The starting design is a nanobody (VHH) modelled against a co-chaperone DjlA N-terminal domain-containing protein from a Nitrospirota bacterium. None of the binders described here has been made or assayed, and both their structures and their effects on binding are computed.

Target sequence: MSDQQQYRREDLEKIFTACIAMSTLDGEIHLDEIKPVVSFIEGRWQSGYGDINKLSEEANESALEILKSHSLYKSLGGIAESLSGSLDQGQKDAVLKLLSTVLHADGEGHEMEHGMYDIFTRKFEA

Starting design: QVQLVESGGGLVQAGGSLRLSCAASGRISSSKAMGWFRQAPGKEREFVAVVSLSLGGTDYAHSVKGRFTISRDNAKNTVYLQMNSLKPEDTAVYYCAVLNLFGFSGNVDYWGQGTQVTVSS

The two are predicted to dock like this:
Amino acid sequence: MSDQQQYRREDLEKIFTACIAMSTLDGEIHLDEIKPVVSFIEGRWQSGYGDINKLSEEANESALEILKSHSLYKSLGGIAESLSGSLDQGQKDAVLKLLSTVLHADGEGHEMEHGMYDIFTRKFEA
Amino acid sequence: QVQLVESGGGLVQAGGSLRLSCAASGRISSSKAMGWFRQAPGKEREFVAVVSLSLGGTDYAHSVKGRFTISRDNAKNTVYLQMNSLKPEDTAVYYCAVLNLFGFSGNVDYWGQGTQVTVSS
């Protein structure tokens, strides 16, 4: 039950946005990295949240804006801070586990992806 | 409203090559991707390849990796699928699509009408 309570729809969007940004940081596409994220979101999606594909559209657009903005750490820091204020501890643990899965999925482990993960670790532990 | 028109399908012998084209009419947001899917008779439509319109990155189904190449015209409204080393199991109707790159089942915004590719042994 630790993370099975309802996530807010807007928090699911932020989680998806962060995962997309992390997986596309090097400009390459790794669809297999995102499969655990898709499963995570689907498993926590409630019928009252509306069309899940609208969330996908929003998250893809937001991640692209973050990547183009040249303020990656600031944007992810803002997402991490927002989630830290909204999620309970079980949800925080689940999100960190999800981000770690994305970080390790491609086998190429970039220094910037580790830096992005560290932003969330620090914000969630504060 | 976007319309997608595929071309370049046909009959080819195993080991041969074909190049598919997909021309889009209308405006597509740069946050979208374009891709190719295929459907063999009696099977579900399956992913083949995708390219991000803003990032330029690509990905492929495992079954075609190394043999197929998706690419994009510099004018950005046309995508191509270069299919090399074709096998009889590549026989299918190939569909162009506009979609979110990272999405859920049913996330395709627009489908083309499809073009038949037949690979004979």

Residues are numbered sequentially along each chain, not by an antibody scheme. The binder's CDR3 lays two aromatic rings against the target's helices. Phe102 meets target Phe16, Ile20, Thr24, Leu31, Ile34 and Asn60, while Phe104 sits among target Phe16, Val38, Ile41, Glu42, Ile52, Leu55 and Ser56. In CDR2, the binder's own Leu55 lies against target Thr24 and Leu64, and its Asp59 hydrogen-bonds to the backbone of target Leu31.

The first design, F104I in CDR3, is a poorer predicted binder than the start. Isoleucine keeps most of the ring's neighbours but no longer reaches target Leu55, and the binder's Leu55 slips off target Thr24. A smaller, branched side chain probably fills this largely hydrophobic pocket less completely.

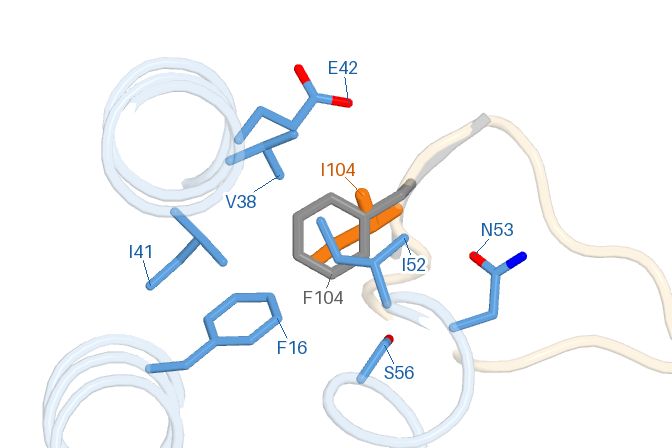
F104I beside target Phe16, Val38, Ile41 and Ile52, with the old side chain gray, the new one orange and target residues blue. Throughout, dashed lines are the polar contacts of just the one model drawn; the text follows the consensus of the predictions, so the two can differ.

With L55I in CDR2, computed binding is about the same as for the start. Isoleucine retains target Thr24 and gives up target Leu64, a loss that seems to cost little. The edit is not kept.

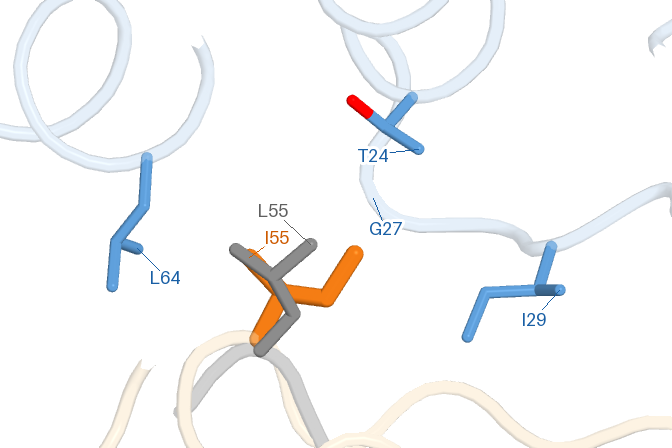
L55I with target Thr24, Gly27, Ile29 and Leu64.

L55T+F104I is predicted to impair binding. Binder Thr55 leaves target Thr24 and Leu64 and only grazes Gly27, while binder Ile104 misses target Leu55 and Ser56. New contacts from binder Val50 to target Ile29 and from the binder's Thr58 backbone to target Glu28 do not make up the difference. F104I is unfavorable by itself, so the threonine's share is uncertain.

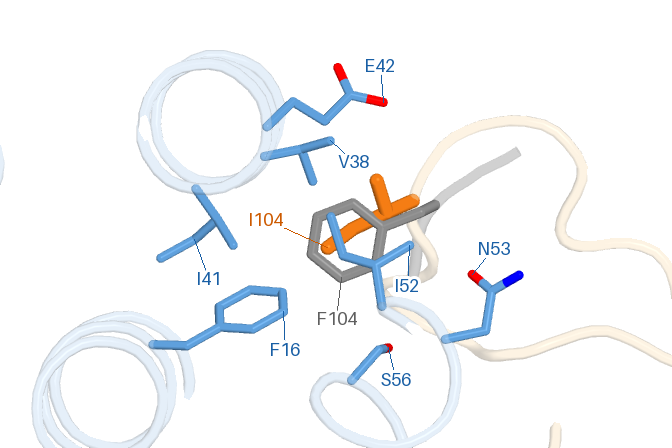
F104I in the double variant, with target Phe16, Val38, Ile41 and Ile52.

Computed binding goes down sharply with K32Y in CDR1. The binder's Lys32 lies just within reach of target Glu57, and with tyrosine there the complex cannot be modelled reliably. Losing a positive charge near the glutamate, or adding a bulky ring, may be responsible, but the slight original contact does not explain so large an effect.

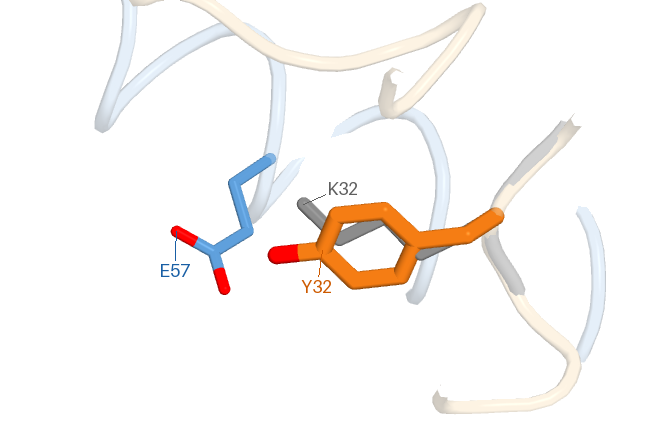
K32Y near target Glu57, with the variant laid onto the earlier design's pose.

S31H+F102S is also predicted to bind far worse, and has no dependable placement on the target. In the start, binder Ser31 rests against target Glu61 and binder Phe102 covers a broad hydrophobic patch. Exchanging that ring for a small polar group is a plausible cause, although the two edits are not separated.

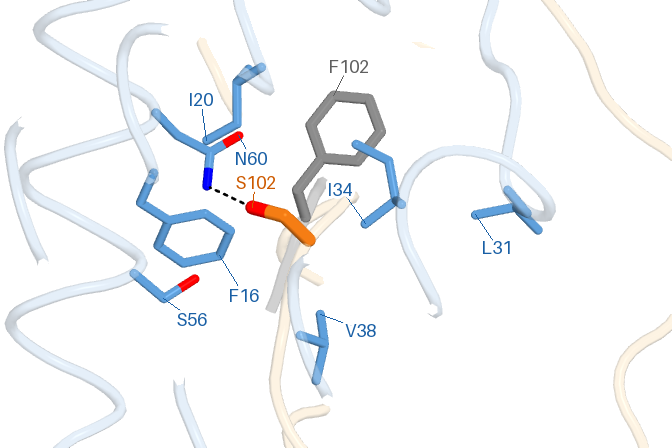
F102S with target Phe16, Ile20, Leu31, Ile34 and Asn60.

S105A in CDR3 leaves computed binding essentially unchanged. Serine and alanine both only brush target Glu42 and Asn53, so the hydroxyl appears to contribute little. The start remains the best design so far.

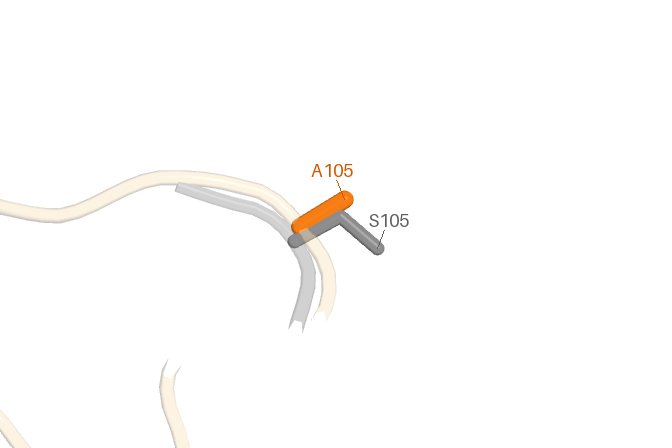
S105A, with no target residue close enough to be drawn.

L55F+F102Y is predicted to improve binding. Binder Phe55 keeps target Thr24 and Leu64 and extends over the target loop at Gly27, Glu28 and Ile29. Binder Tyr102 stays against target Phe16, Ile20, Leu31 and Ile34, adds Ile29, and hydrogen-bonds to the backbone of His30. Elsewhere, binder Val50 meets target Ile29, and binder Asn100 and Phe104 engage target Asn53. Fuller coverage of the loop may explain the gain, though neither edit can be credited alone. Both are carried forward in what is now the best design so far.

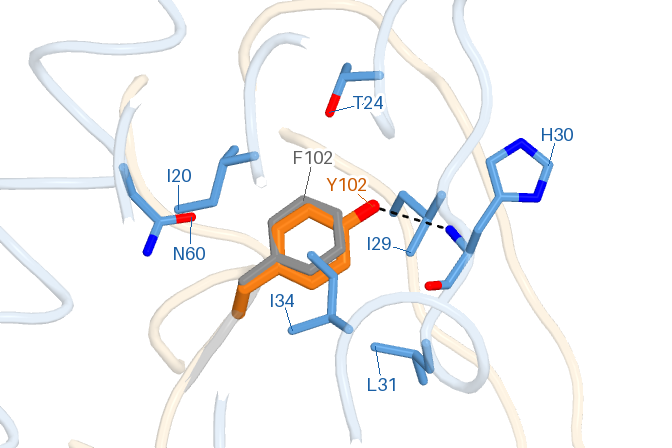
F102Y with target Ile20, Ile29, His30, Leu31 and Ile34.

On this new background, F55T makes a poorer predicted binder. Threonine touches target Gly27 and hydrogen-bonds to its backbone, but abandons Thr24, Glu28, Ile29 and Leu64, and binder Phe104 loses target Asn53. The hydrogen bond seems a poor exchange for the surface a ring covers.

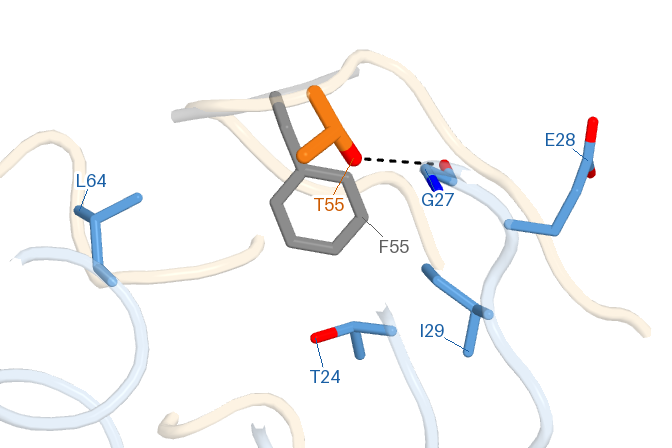
F55T with target Thr24, Gly27, Glu28, Ile29 and Leu64.

D59G in CDR2 is predicted to impair binding severely. The binder's aspartate lies against target Ile29 and Leu31 and hydrogen-bonds to the Leu31 backbone, whereas glycine retains only a faint contact with Ile29. Binder Phe55 also loses target Glu28, and binder Asn100 and Phe104 lose their links to target Asn53. These wider changes suggest that the aspartate helps seat the whole binder.

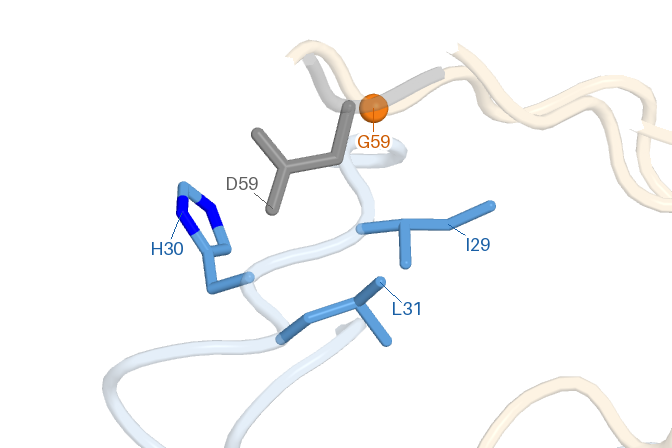
D59G with target Ile29, His30 and Leu31.

Computed binding goes up with L101P in CDR3. Leucine rests against target Ile29, while proline makes only light contact with Ile29, Leu31 and Asn60. The neighbouring binder Tyr102, however, gains a hydrogen bond to target Thr24 and closer contact with Asn60, even as binder Asn100 loses its bond to the target's Asn53 backbone. Proline restricts the backbone and may hold the loop in a shape that suits the tyrosine. The edit joins L55F+F102Y in the best design so far.

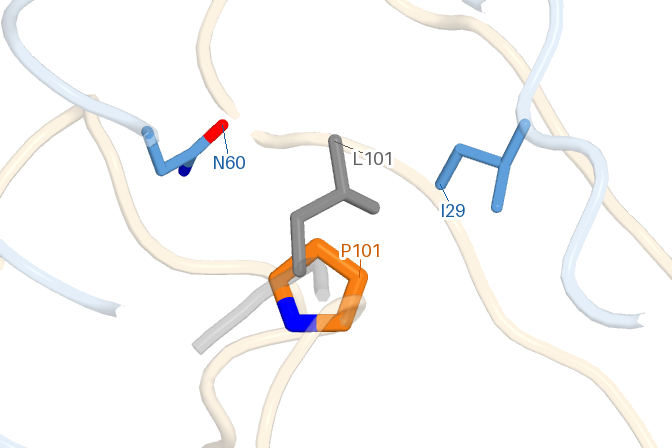
L101P with target Ile29 and Asn60.

S30D+L99F is predicted to bind about as well as that design and is not kept. Neither original residue has a lasting target contact; afterwards, binder Asp30 in CDR1 just skims target Leu64 and binder Phe99 in CDR3 still makes none. Small gains and losses around target Asn53, Ser56 and Leu64 apparently cancel.

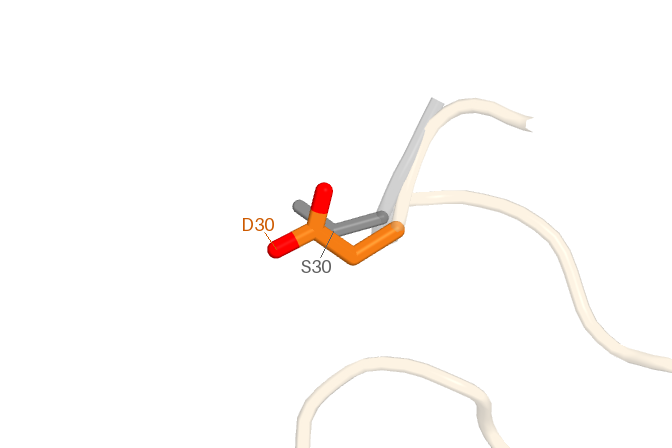
S30D, with no target residue near enough to be shown.

K32H+D59V is a far poorer predicted binder, for which no trustworthy complex emerges. In the best design so far, binder Lys32 forms a salt bridge with target Glu57 and binder Asp59 bonds to the target's Leu31 backbone. Histidine is shorter than lysine and mostly uncharged, and a valine side chain cannot hydrogen-bond. Either edit could account for the result.

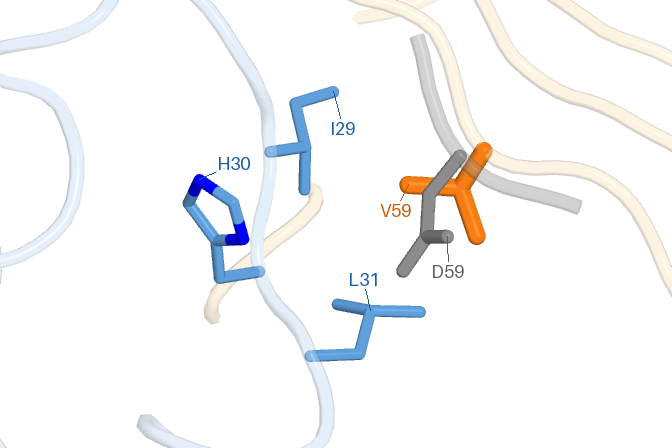
D59V with target Ile29, His30 and Leu31.

With T58I+F104V, computed binding goes down. Position 58 of the binder bonds to target Glu28 through its backbone, and isoleucine preserves this. Binder Val104 keeps target Val38, Glu42 and Ile52 but falls short of Phe16, Ile41 and Ser56. Backbone bonds from binder Tyr102 to target Ser56 and from binder Ser105 to target Asn53 also disappear. An underfilled pocket would agree with F104I, although an effect of T58I cannot be excluded.

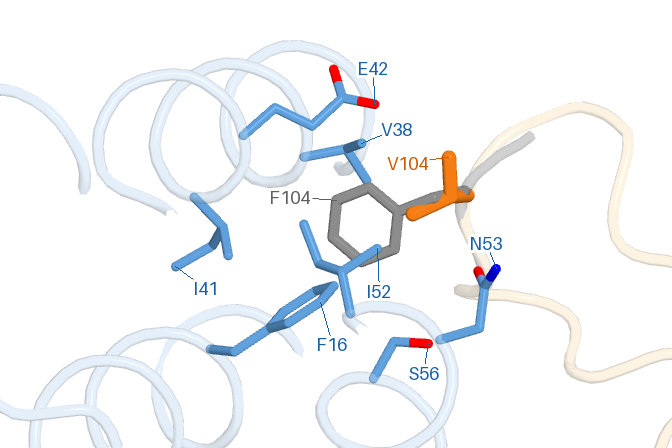
F104V with target Phe16, Val38, Ile41 and Ile52.

D59F is predicted to bind worse. The ring spreads along target Ile29, His30, Leu31 and Asp32 but cannot make the aspartate's hydrogen bond to the Leu31 backbone, and CDR3 contacts with target Asn53 and Ser56 are reshuffled. The added surface may partly offset the missing bond, since the predicted penalty is smaller than with glycine.

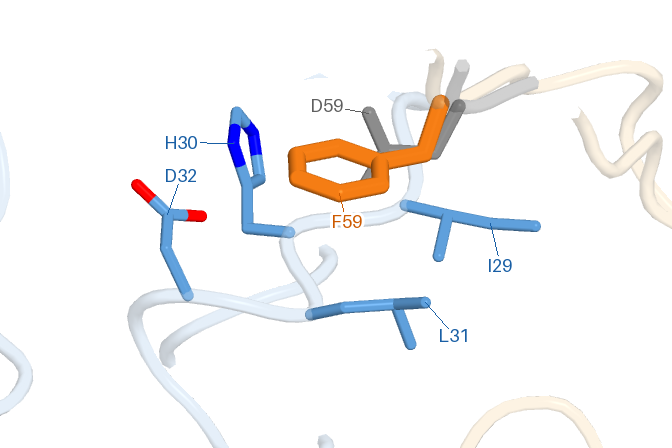
D59F with target Ile29, His30, Leu31 and Asp32.

Computed binding drops steeply with S31N+Y102L, whose position on the target is left uncertain. Before the edits, binder Ser31 hydrogen-bonds to target Glu61 and, through its backbone, to Asn60. Binder Tyr102 contacts target Ile20, Ile29, Ile34 and Asn60 and bonds to Thr24. Leucine lacks both ring and hydroxyl, and asparagine may fit poorly in the serine's place. As with S31H+F102S, the two positions cannot be judged separately.

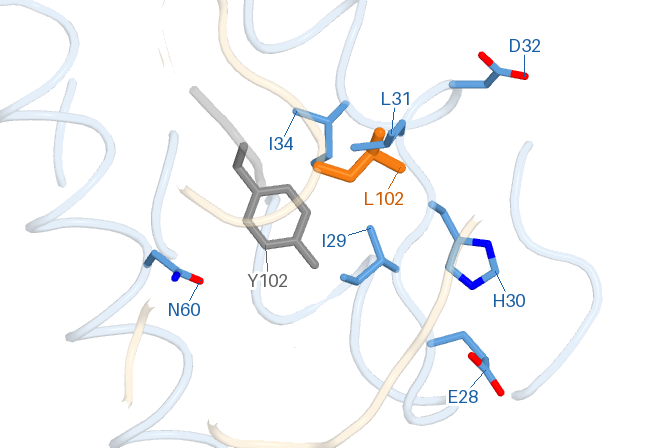
Y102L near target Ile29, Leu31, Ile34 and Asn60, with the variant laid onto the earlier design's pose.

S54T in CDR2 is predicted to impair binding. Threonine makes firmer contact with target Leu64 than serine does, but the adjacent binder Phe55 loses target Ile29. The added methyl group may nudge the ring away from the target loop.

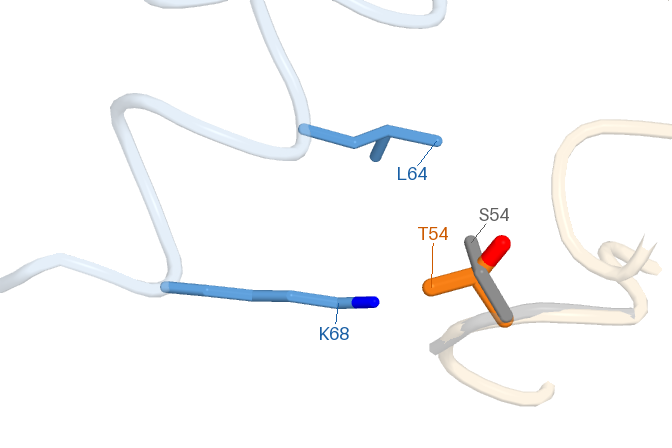
S54T with target Leu64 and Lys68.

S52D, also in CDR2, lowers computed binding. Serine lies at the margin of target Ile29, while aspartate presses against it. Placing a charge against a hydrophobic side chain, with no new polar partner, is probably costly.

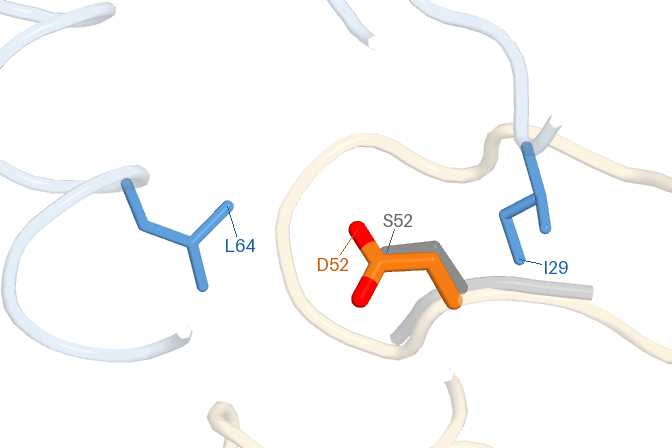
S52D with target Ile29 and Leu64.

D59T is predicted to bind far worse. Threonine stays in contact with target Ile29 and Leu31, but the hydrogen bond to the Leu31 backbone is gone and binder Val50 loses target Ile29. Its short, branched side chain evidently does not reproduce the geometry or charge of the carboxylate. Glycine, phenylalanine and threonine all lack this bond, which points to it as the aspartate's main contribution.

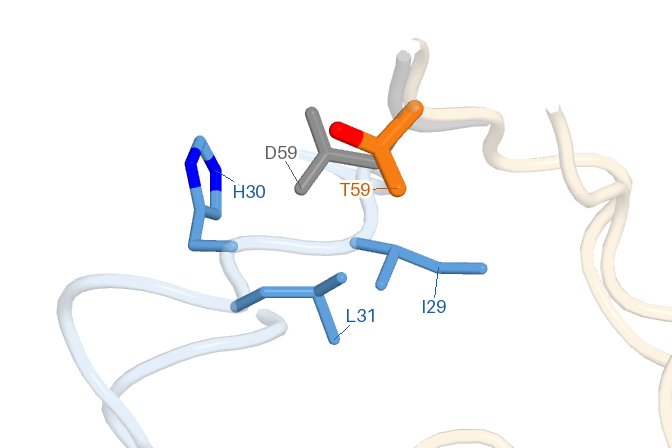
D59T with target Ile29, His30 and Leu31.

The best design overall is L55F+L101P+F102Y. It is predicted to bind far better than the start, and its interface is modelled with confidence.

Final design: QVQLVESGGGLVQAGGSLRLSCAASGRISSSKAMGWFRQAPGKEREFVAVVSLSFGGTDYAHSVKGRFTISRDNAKNTVYLQMNSLKPEDTAVYYCAVLNPYGFSGNVDYWGQGTQVTVSS

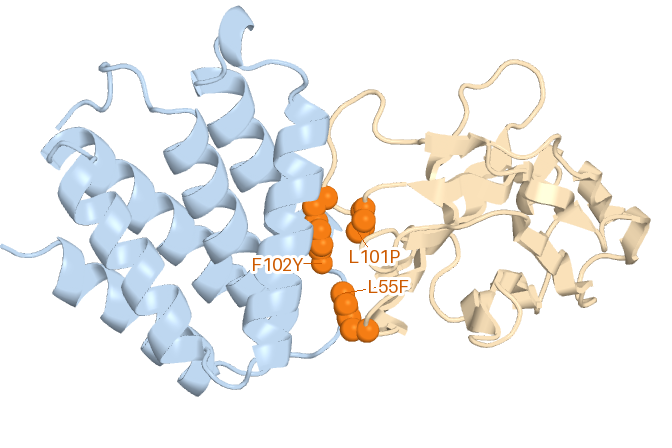
The whole final complex, with the target pale blue, the binder pale orange and the side chains that differ from the start as orange spheres.

For this target, the predictions favor three aromatic side chains on the binder. Phe104 fills the pocket around target Phe16, Val38, Ile41 and Ile52. Tyr102 lies against target Ile20, Ile29 and Ile34 and bonds to Thr24, with Pro101 beside it probably shaping the loop. Phe55 spans the target from Thr24 and the Gly27–Ile29 loop to Leu64. Among the binder's polar residues, the predictions favor Asp59 for its bond to the target's Leu31 backbone and Lys32 opposite target Glu57. Binder Ser31, bonded to target Glu61, is worth retaining, though it is never changed alone.

The predictions argue against shrinking the binder's rings, replacing its Asp59 or Lys32, adding a branch at its position 54, or putting a negative charge at its position 52 against target Ile29. Binder positions 30, 99 and 105 tolerate the edits tried without a predicted gain. More contact at a single position is not enough: Phe59, Thr54 and Asp52 each touch the target more than the binder residue they replace, and each lowers computed binding.